Sequence changes in an antibody Fv modelled against NrdH-redoxin

Target, NrdH-redoxin from Actinomycetota (residues given without a prefix): MEIKEVKVFTTPTCPFCVMAKDFLRTKGVDYVEKNVADDVDARQEMMELTGQAGVPVIFIDGDVVVGFNRTMLESLLTEN

Starting Fv (heavy chain H: and light chain L:, each numbered sequentially): VH: EVQLQQSGPELVKPGASVKMSCKASGYNFINNLMHWVKQKPGQGLEWIGYILAIVDNTKYNEKFKGKATLTSDKSSSTAYMELSSLTSEDSAVYYCARLAKLDYWGQGTLVTVSA VL: DIVMTQSPATLSVTPGDRVSLSCRASQSIGENLHWYRQKSHESPRLLIKYATTLESGIPSRFSGSGSGSDFTLSINSVEPEDVGVYYCQNSHLLSYTFGSGTKLEIK

All structures and effects on binding described here are inferred by computation, and none has been measured.

1. The first design applies L:Y50M to the starting Fv, which serves as the template. L:Tyr50, in CDR-L2, only grazes Asp61 in a target loop. The change is disfavored by the calculation. No reliable binding mode emerges, and so slight an original contact does little to explain why. The template is kept.

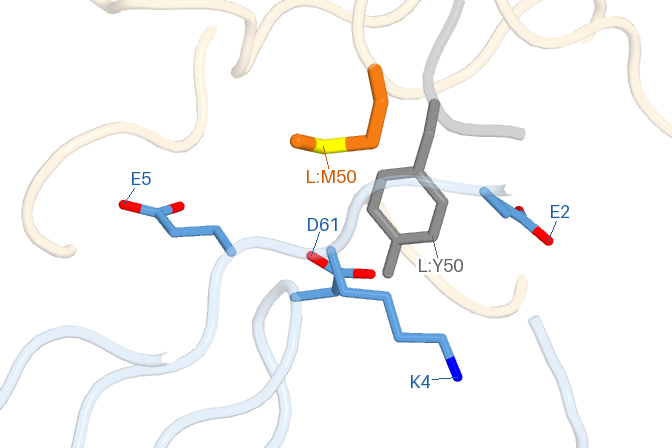
L:Y50M near Glu2, Lys4, Glu5 and Asp61, with the old side chain in gray, the new in orange and target residues in blue. The close-ups each come from a single predicted structure, whose polar contacts are dashed; only those that persist from model to model count as bonds in the text.

2. L:E31R reverses the charge of a CDR-L1 residue that has no consistent contact with the target. Predicted affinity is much higher, and this design becomes the template. L:Arg31 merely brushes Ile3, but CDR-H1 engages more closely: H:Asn31 and H:Asn32 form hydrogen bonds to the backbones of Val64 and Gly62, respectively, and H:Leu33 settles against Gly62. H:Val55 loses Val66. Removing a negative charge near an acidic surface (Glu2, Glu5, Asp61) may let the whole Fv seat better.

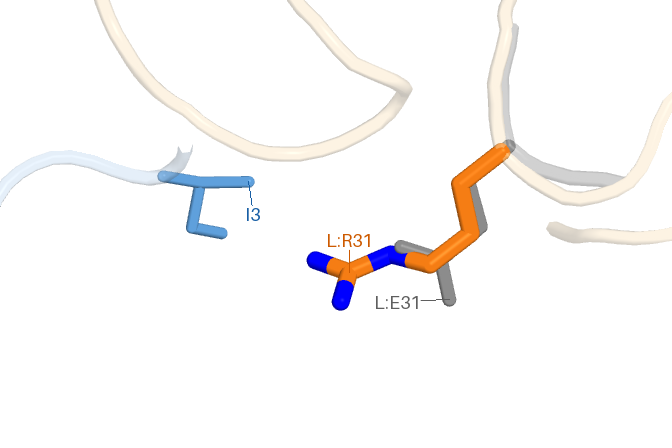
L:E31R beside Ile3, with the earlier binder superimposed on the new pose.

3. H:A100S in CDR-H3 is combined with L:T53S in CDR-L2. H:Ala100 makes no lasting contact, and L:Thr53 lightly touches Ile3. The pair is predicted to bind better and is carried forward. H:Ser100 hydrogen-bonds to the Asp61 backbone, while L:Ser53 keeps the faint contact with Ile3. L:Arg31 now rests against Ile3, and H:Lys101 loses a salt bridge to Glu79. The new hydrogen bond is a plausible contributor, but neither change is tested alone.

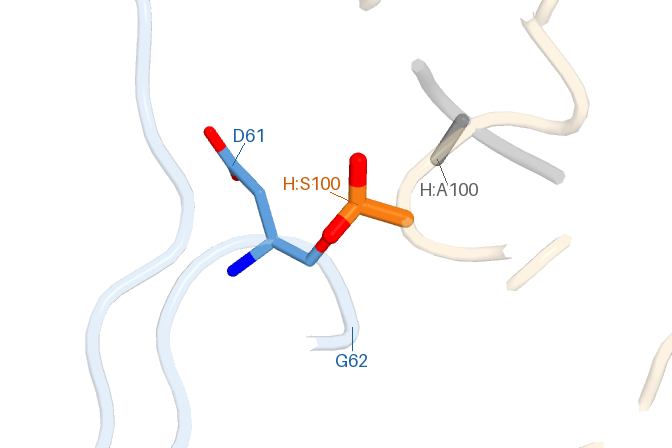
H:A100S beside Asp61 and Gly62.

4. This design pairs H:N32K in CDR-H1 with H:V55N in CDR-H2. H:Asn32 hydrogen-bonds to Asp63 and the Gly62 backbone, and H:Val55 lies against Thr50. A weaker binder is expected, so neither change is adopted. H:Lys32 forms salt bridges with Asp63 and Glu79, H:Asn55 bonds to the Thr50 backbone, and CDR-H3 gains contacts at Asp61 and Gly62. However, H:Asn31 loses a hydrogen bond to the Val64 backbone. That loss, or the removal of a nonpolar contact at Thr50, may outweigh the gains.

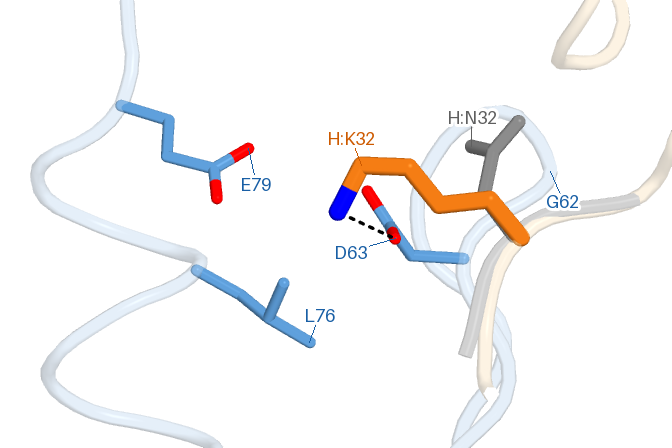
H:N32K among Gly62, Asp63, Leu76 and Glu79.

5. H:Y27T replaces a CDR-H1 tyrosine that just reaches Glu79, near the target's C-terminus. Predicted affinity is essentially unchanged, and the template stays. H:Thr27 hydrogen-bonds to Glu79, and H:Arg98 gains a salt bridge to Asp63. Such polar contacts may be worth little more than the interactions with water that they replace.

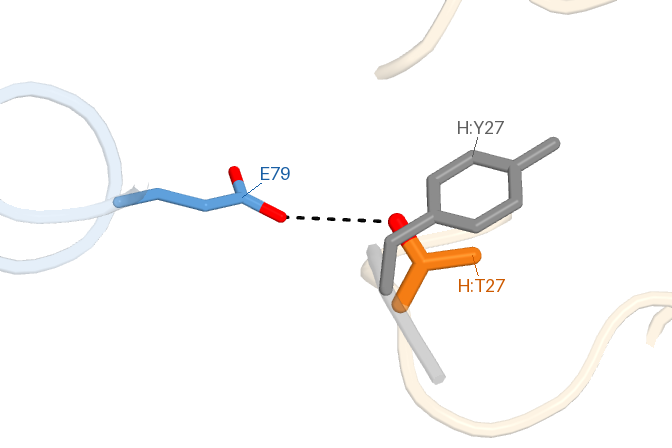
H:Y27T beside Glu79.

6. In CDR-H3, H:L99K puts a positive charge in place of a leucine with no persistent target contact. The calculation has no clear preference, and the change is not kept. H:Lys99 forms salt bridges with Asp63 and Glu79, H:Lys101 pairs with Asp61, and H:Asn28 and H:Leu52 gain contacts with Met72 and Leu49, respectively. H:Asn32 loses its bond to the Gly62 backbone. The cost of desolvating the charges may cancel their attraction.

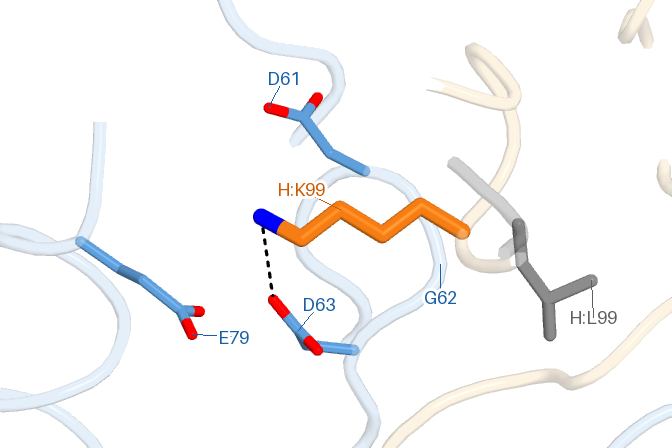
H:L99K near Asp61, Gly62, Asp63 and Glu79.

7. H:L52P changes the CDR-H2 leucine that sits against Val64 in a target strand. The design is predicted to bind much worse and is dropped. It cannot be placed on the target with any certainty. Proline lacks leucine's reach and restricts the backbone, so it probably both removes a hydrophobic contact and distorts the loop.

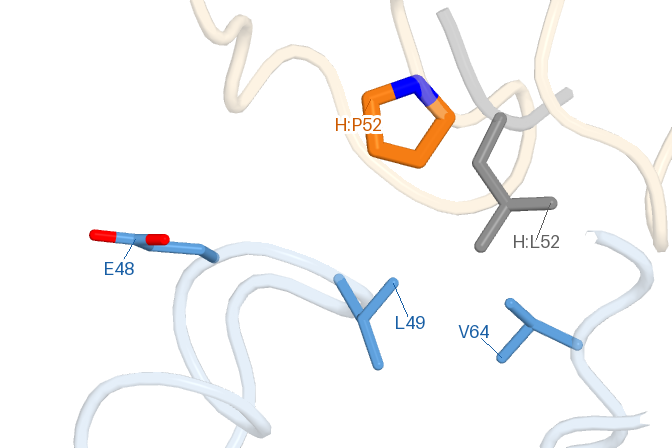
H:L52P near Glu48, Leu49 and Val64.

8. The reversion H:S100A is made together with L:S95T in CDR-L3. H:Ser100 hydrogen-bonds to the Asp61 backbone, whereas L:Ser95 has no regular partner on the target. Predicted affinity is lower, and the template stands. Neither new residue holds a contact, and H:Asn32 loses its bond to Gly62. A looser hold on the Asp61–Gly62 loop would agree with design 3, although an effect of L:S95T cannot be excluded.

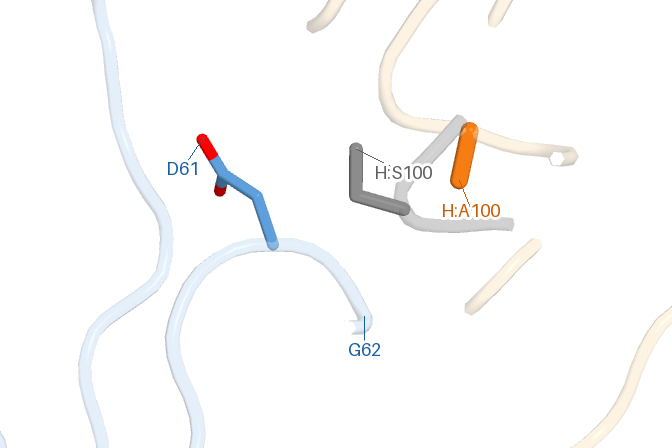
H:S100A beside Asp61 and Gly62.

9. L:L94N substitutes a polar side chain for the CDR-L3 leucine that nestles against Glu45, Glu48 and Leu49 on a target helix. The calculation disfavors it, and the leucine is retained. L:Asn94 only skims Glu48 and Leu49. CDR-H3 gains contacts at Asp61 and Gly62, while H:Asn32 loses its Gly62 bond. The shorter amide is probably a poor cover for Leu49 and the aliphatic parts of the glutamates.

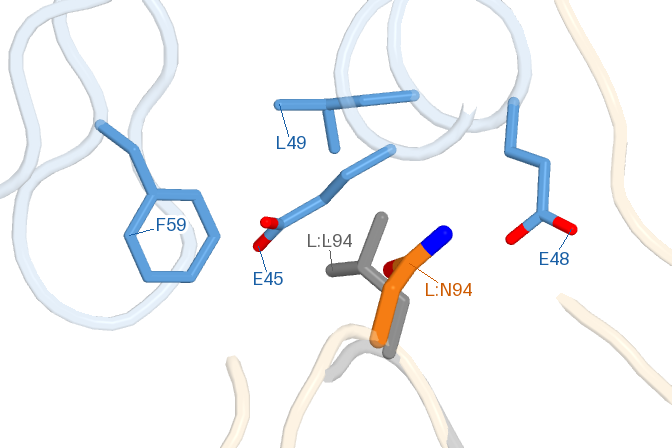
L:L94N among Glu45, Glu48, Leu49 and Phe59.

10. H:V55N is now paired with L:S53K. In the template, H:Val55 leans on Thr50 and L:Ser53 is in marginal contact with Ile3. This design is expected to be a much weaker binder and is set aside. No dependable pose is found, so there are no contacts to explain the result. Both designs containing H:Asn55 are disfavored, but each has a second change that could be responsible.

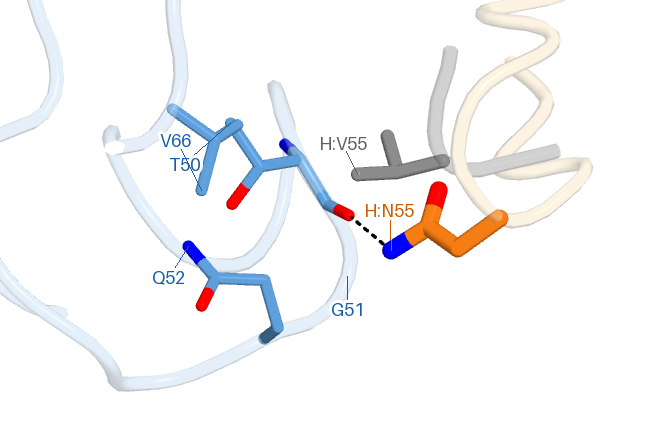
H:V55N near Thr50, Gly51, Gln52 and Val66.

11. H:N32T alters the CDR-H1 asparagine that hydrogen-bonds to Asp63 and the Gly62 backbone. Predicted affinity is higher, and the design becomes the template. H:Thr32 keeps the bond to Asp63 but not the one to Gly62. H:Leu99 closes against Asp61 and Gly62, and H:Asn28 meets Met72. A compact, β-branched residue may steady CDR-H1 while still satisfying Asp63. The H:Leu99 contacts also appear in designs 4 and 9, so they are unlikely to be the whole explanation.

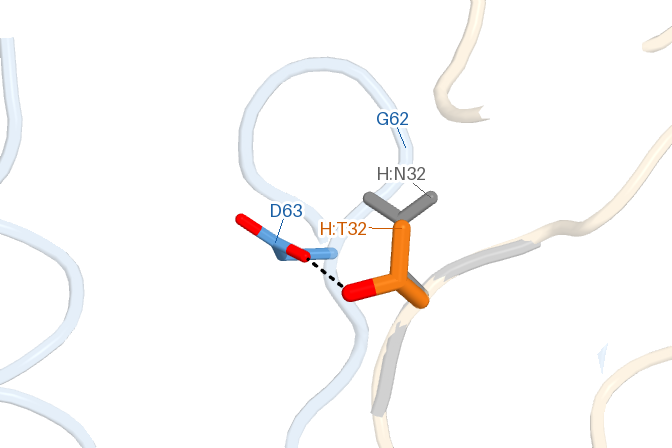
H:N32T beside Gly62 and Asp63.

12. L:L93A shortens a CDR-L3 residue in glancing contact with Lys34, Glu45 and Glu48. The design is predicted to bind about as well as the template, which is kept. L:Ala93 still brushes both glutamates, and H:Leu52 gains a contact with Leu49. Unlike its neighbor L:Leu94, this leucine seems too peripheral to contribute much.

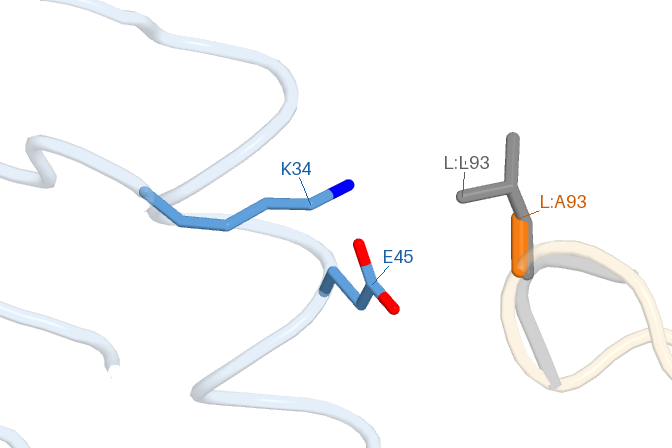
L:L93A near Lys34 and Glu45.

13. H:V55W places a large aromatic ring where H:Val55 meets Thr50, at the end of a target helix. The design is predicted to bind worse and is not taken further. H:Trp55 spreads over Thr50, Gln52, Val64 and Val66, but H:Asn28 loses Met72. The wider contact does not account for the result, though the bulk may shift the heavy chain from its preferred position.

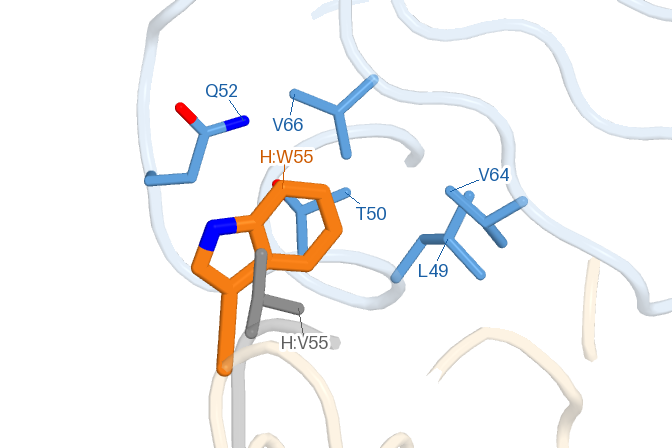
H:V55W among Leu49, Thr50, Gln52, Val64 and Val66.

14. H:S100D and L:L94F are introduced together. H:Ser100 shares a main-chain hydrogen bond with Asp61, and L:Leu94 fits against Glu45, Glu48, Leu49 and Phe59. The calculation strongly disfavors the pair, and the template is unchanged. H:Asp100 keeps the main-chain bond and also contacts Phe59, while L:Phe94 retains Glu45, Leu49 and Phe59 but loses Glu48. Repulsion between H:Asp100 and Asp61, a poor fit of the rigid ring, or both could be the cause.

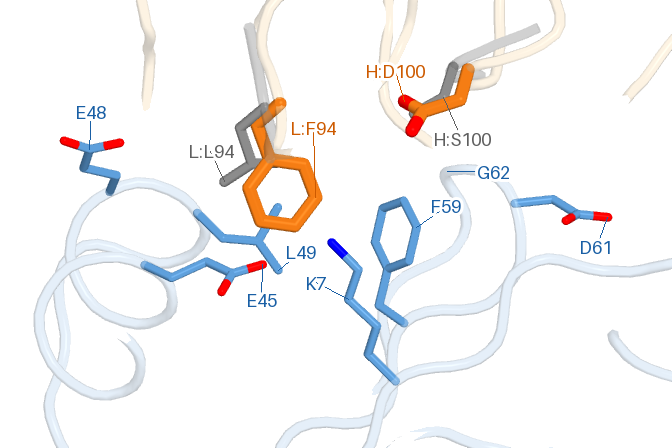
L:L94F and H:S100D, with target residues including Glu45, Glu48, Leu49, Phe59 and Asp61.

15. H:Y50P replaces the CDR-H2 tyrosine that hydrogen-bonds to the Glu48 backbone. Predicted affinity is far lower, and the tyrosine stays. H:Pro50 has no stable contact with the target. CDR-H1 also loosens, losing Met72 and a hydrogen bond from H:Asn31 to Val64. Proline cannot span the distance to Glu48 and may disturb the strand that supports CDR-H2.

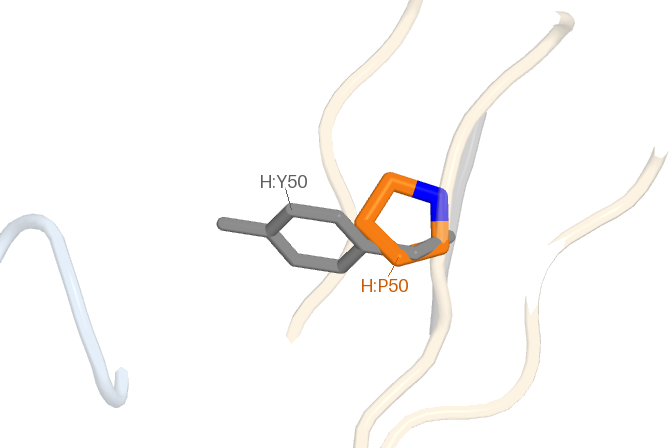
H:Y50P, with the earlier binder superimposed on the new pose and no target residue near enough to be drawn.

16. H:N28S in CDR-H1 accompanies L:Y50R. H:Asn28 lies against Met72, and L:Tyr50 by now covers Ile3, Glu5 and Asp61, with a hydrogen bond to Asp61. A much weaker binder is expected, and both changes are discarded. The Fv takes a different pose, in which H:Ser28 keeps Met72 and bonds to Asn69. L:Arg50 forms a salt bridge with Glu5 and touches Asp61, but loses Ile3 and the hydrogen bond. Together with design 1, this suggests that the tyrosine helps orient the Fv, although H:N28S may share in the effect.

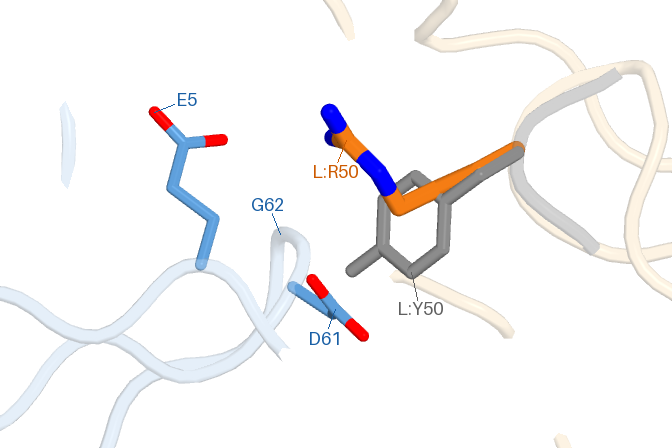
L:Y50R near Glu5, Asp61 and Gly62, with the earlier binder superimposed on the new pose.

17. H:L33F enlarges a CDR-H1 residue that contacts Leu49 and Gly62 and makes a main-chain hydrogen bond with Gly62. The design is predicted to bind far worse, so the template is retained. The model yields no trustworthy complex. The space between Leu49 and Gly62 is probably too tight for a phenyl ring, which could push the two backbones apart.

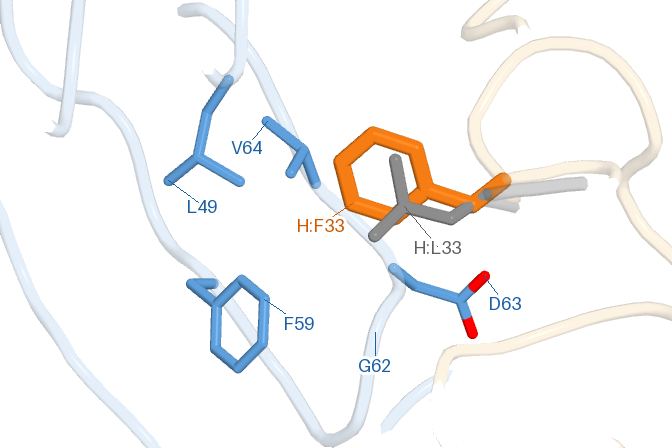
H:L33F among Leu49, Phe59, Gly62, Asp63 and Val64.

18. H:S100G and H:D103N both lie in CDR-H3. H:Ser100 has its main-chain bond to Asp61, and H:Asp103 makes no sustained target contact. Predicted affinity is about the same, and neither change is kept. H:Gly100 only grazes Asp61, H:Asn103 remains unengaged, and H:Leu99 loses its contacts with Asp61, Gly62 and Asp63. Meanwhile, H:Arg98 forms salt bridges with Asp63 and Glu79, and H:Lys101 reaches Ile3. Removing the nearby negative charge may free H:Arg98 to compensate for the lost contacts.

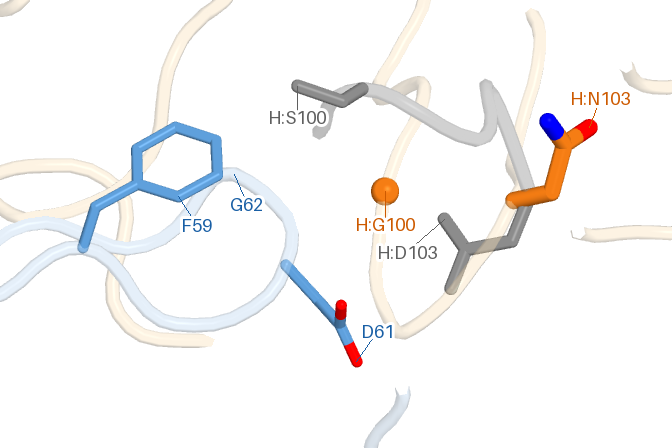
H:S100G and H:D103N, shown with Phe59, Asp61 and Gly62.

The best design overall is design 11, which carries L:E31R, H:A100S, L:T53S and H:N32T. Its interface is modelled with high certainty, and it is predicted to bind much better than the starting Fv.

Final sequence: VH: EVQLQQSGPELVKPGASVKMSCKASGYNFINTLMHWVKQKPGQGLEWIGYILAIVDNTKYNEKFKGKATLTSDKSSSTAYMELSSLTSEDSAVYYCARLSKLDYWGQGTLVTVSA VL: DIVMTQSPATLSVTPGDRVSLSCRASQSIGRNLHWYRQKSHESPRLLIKYATSLESGIPSRFSGSGSGSDFTLSINSVEPEDVGVYYCQNSHLLSYTFGSGTKLEIK

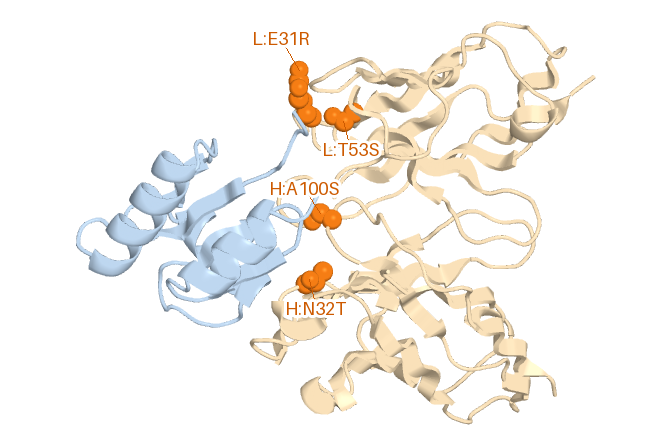
The final complex, with the target in pale blue, the binder in pale orange and side chains that differ from the start as orange spheres.

Against this target, the predictions favor a binder that follows the backbone from Asp61 to Val64 while covering the helix around Leu49. H:Ser100, H:Leu33 and H:Asn31 make main-chain hydrogen bonds with Asp61, Gly62 and Val64, respectively. A compact hydrogen-bonding residue, threonine, is preferred at H:32 opposite Asp63. A small residue appears to suit H:100, although serine is never tested in isolation.

The nonpolar contacts favor medium-sized aliphatic side chains: leucine at H:33 against Leu49 and Gly62, at H:52 against Val64 and at L:94 against the helix and Phe59, with valine at H:55 against Thr50. Tyrosine is preferred at H:50, where it reaches the Glu48 backbone, and at L:50, where it spans Ile3, Glu5 and Asp61. H:Asn57 also bonds to the helix backbone, and H:Lys59, H:Lys101 and L:Lys49 pair with Glu48, Asp61 and Glu2, respectively, but these positions are not varied.

Arginine is strongly favored over glutamate at L:31, yet additional salt bridges to Asp63 and Glu79 bring no predicted gain. H:27 and L:93 tolerate smaller residues. The predictions argue against proline at H:50 or H:52, large rings at H:33 or H:55, methionine at L:50 and asparagine at L:94. Less certainly, since they occur only alongside other changes, they also argue against aspartate at H:100, phenylalanine at L:94, asparagine at H:55 and arginine at L:50.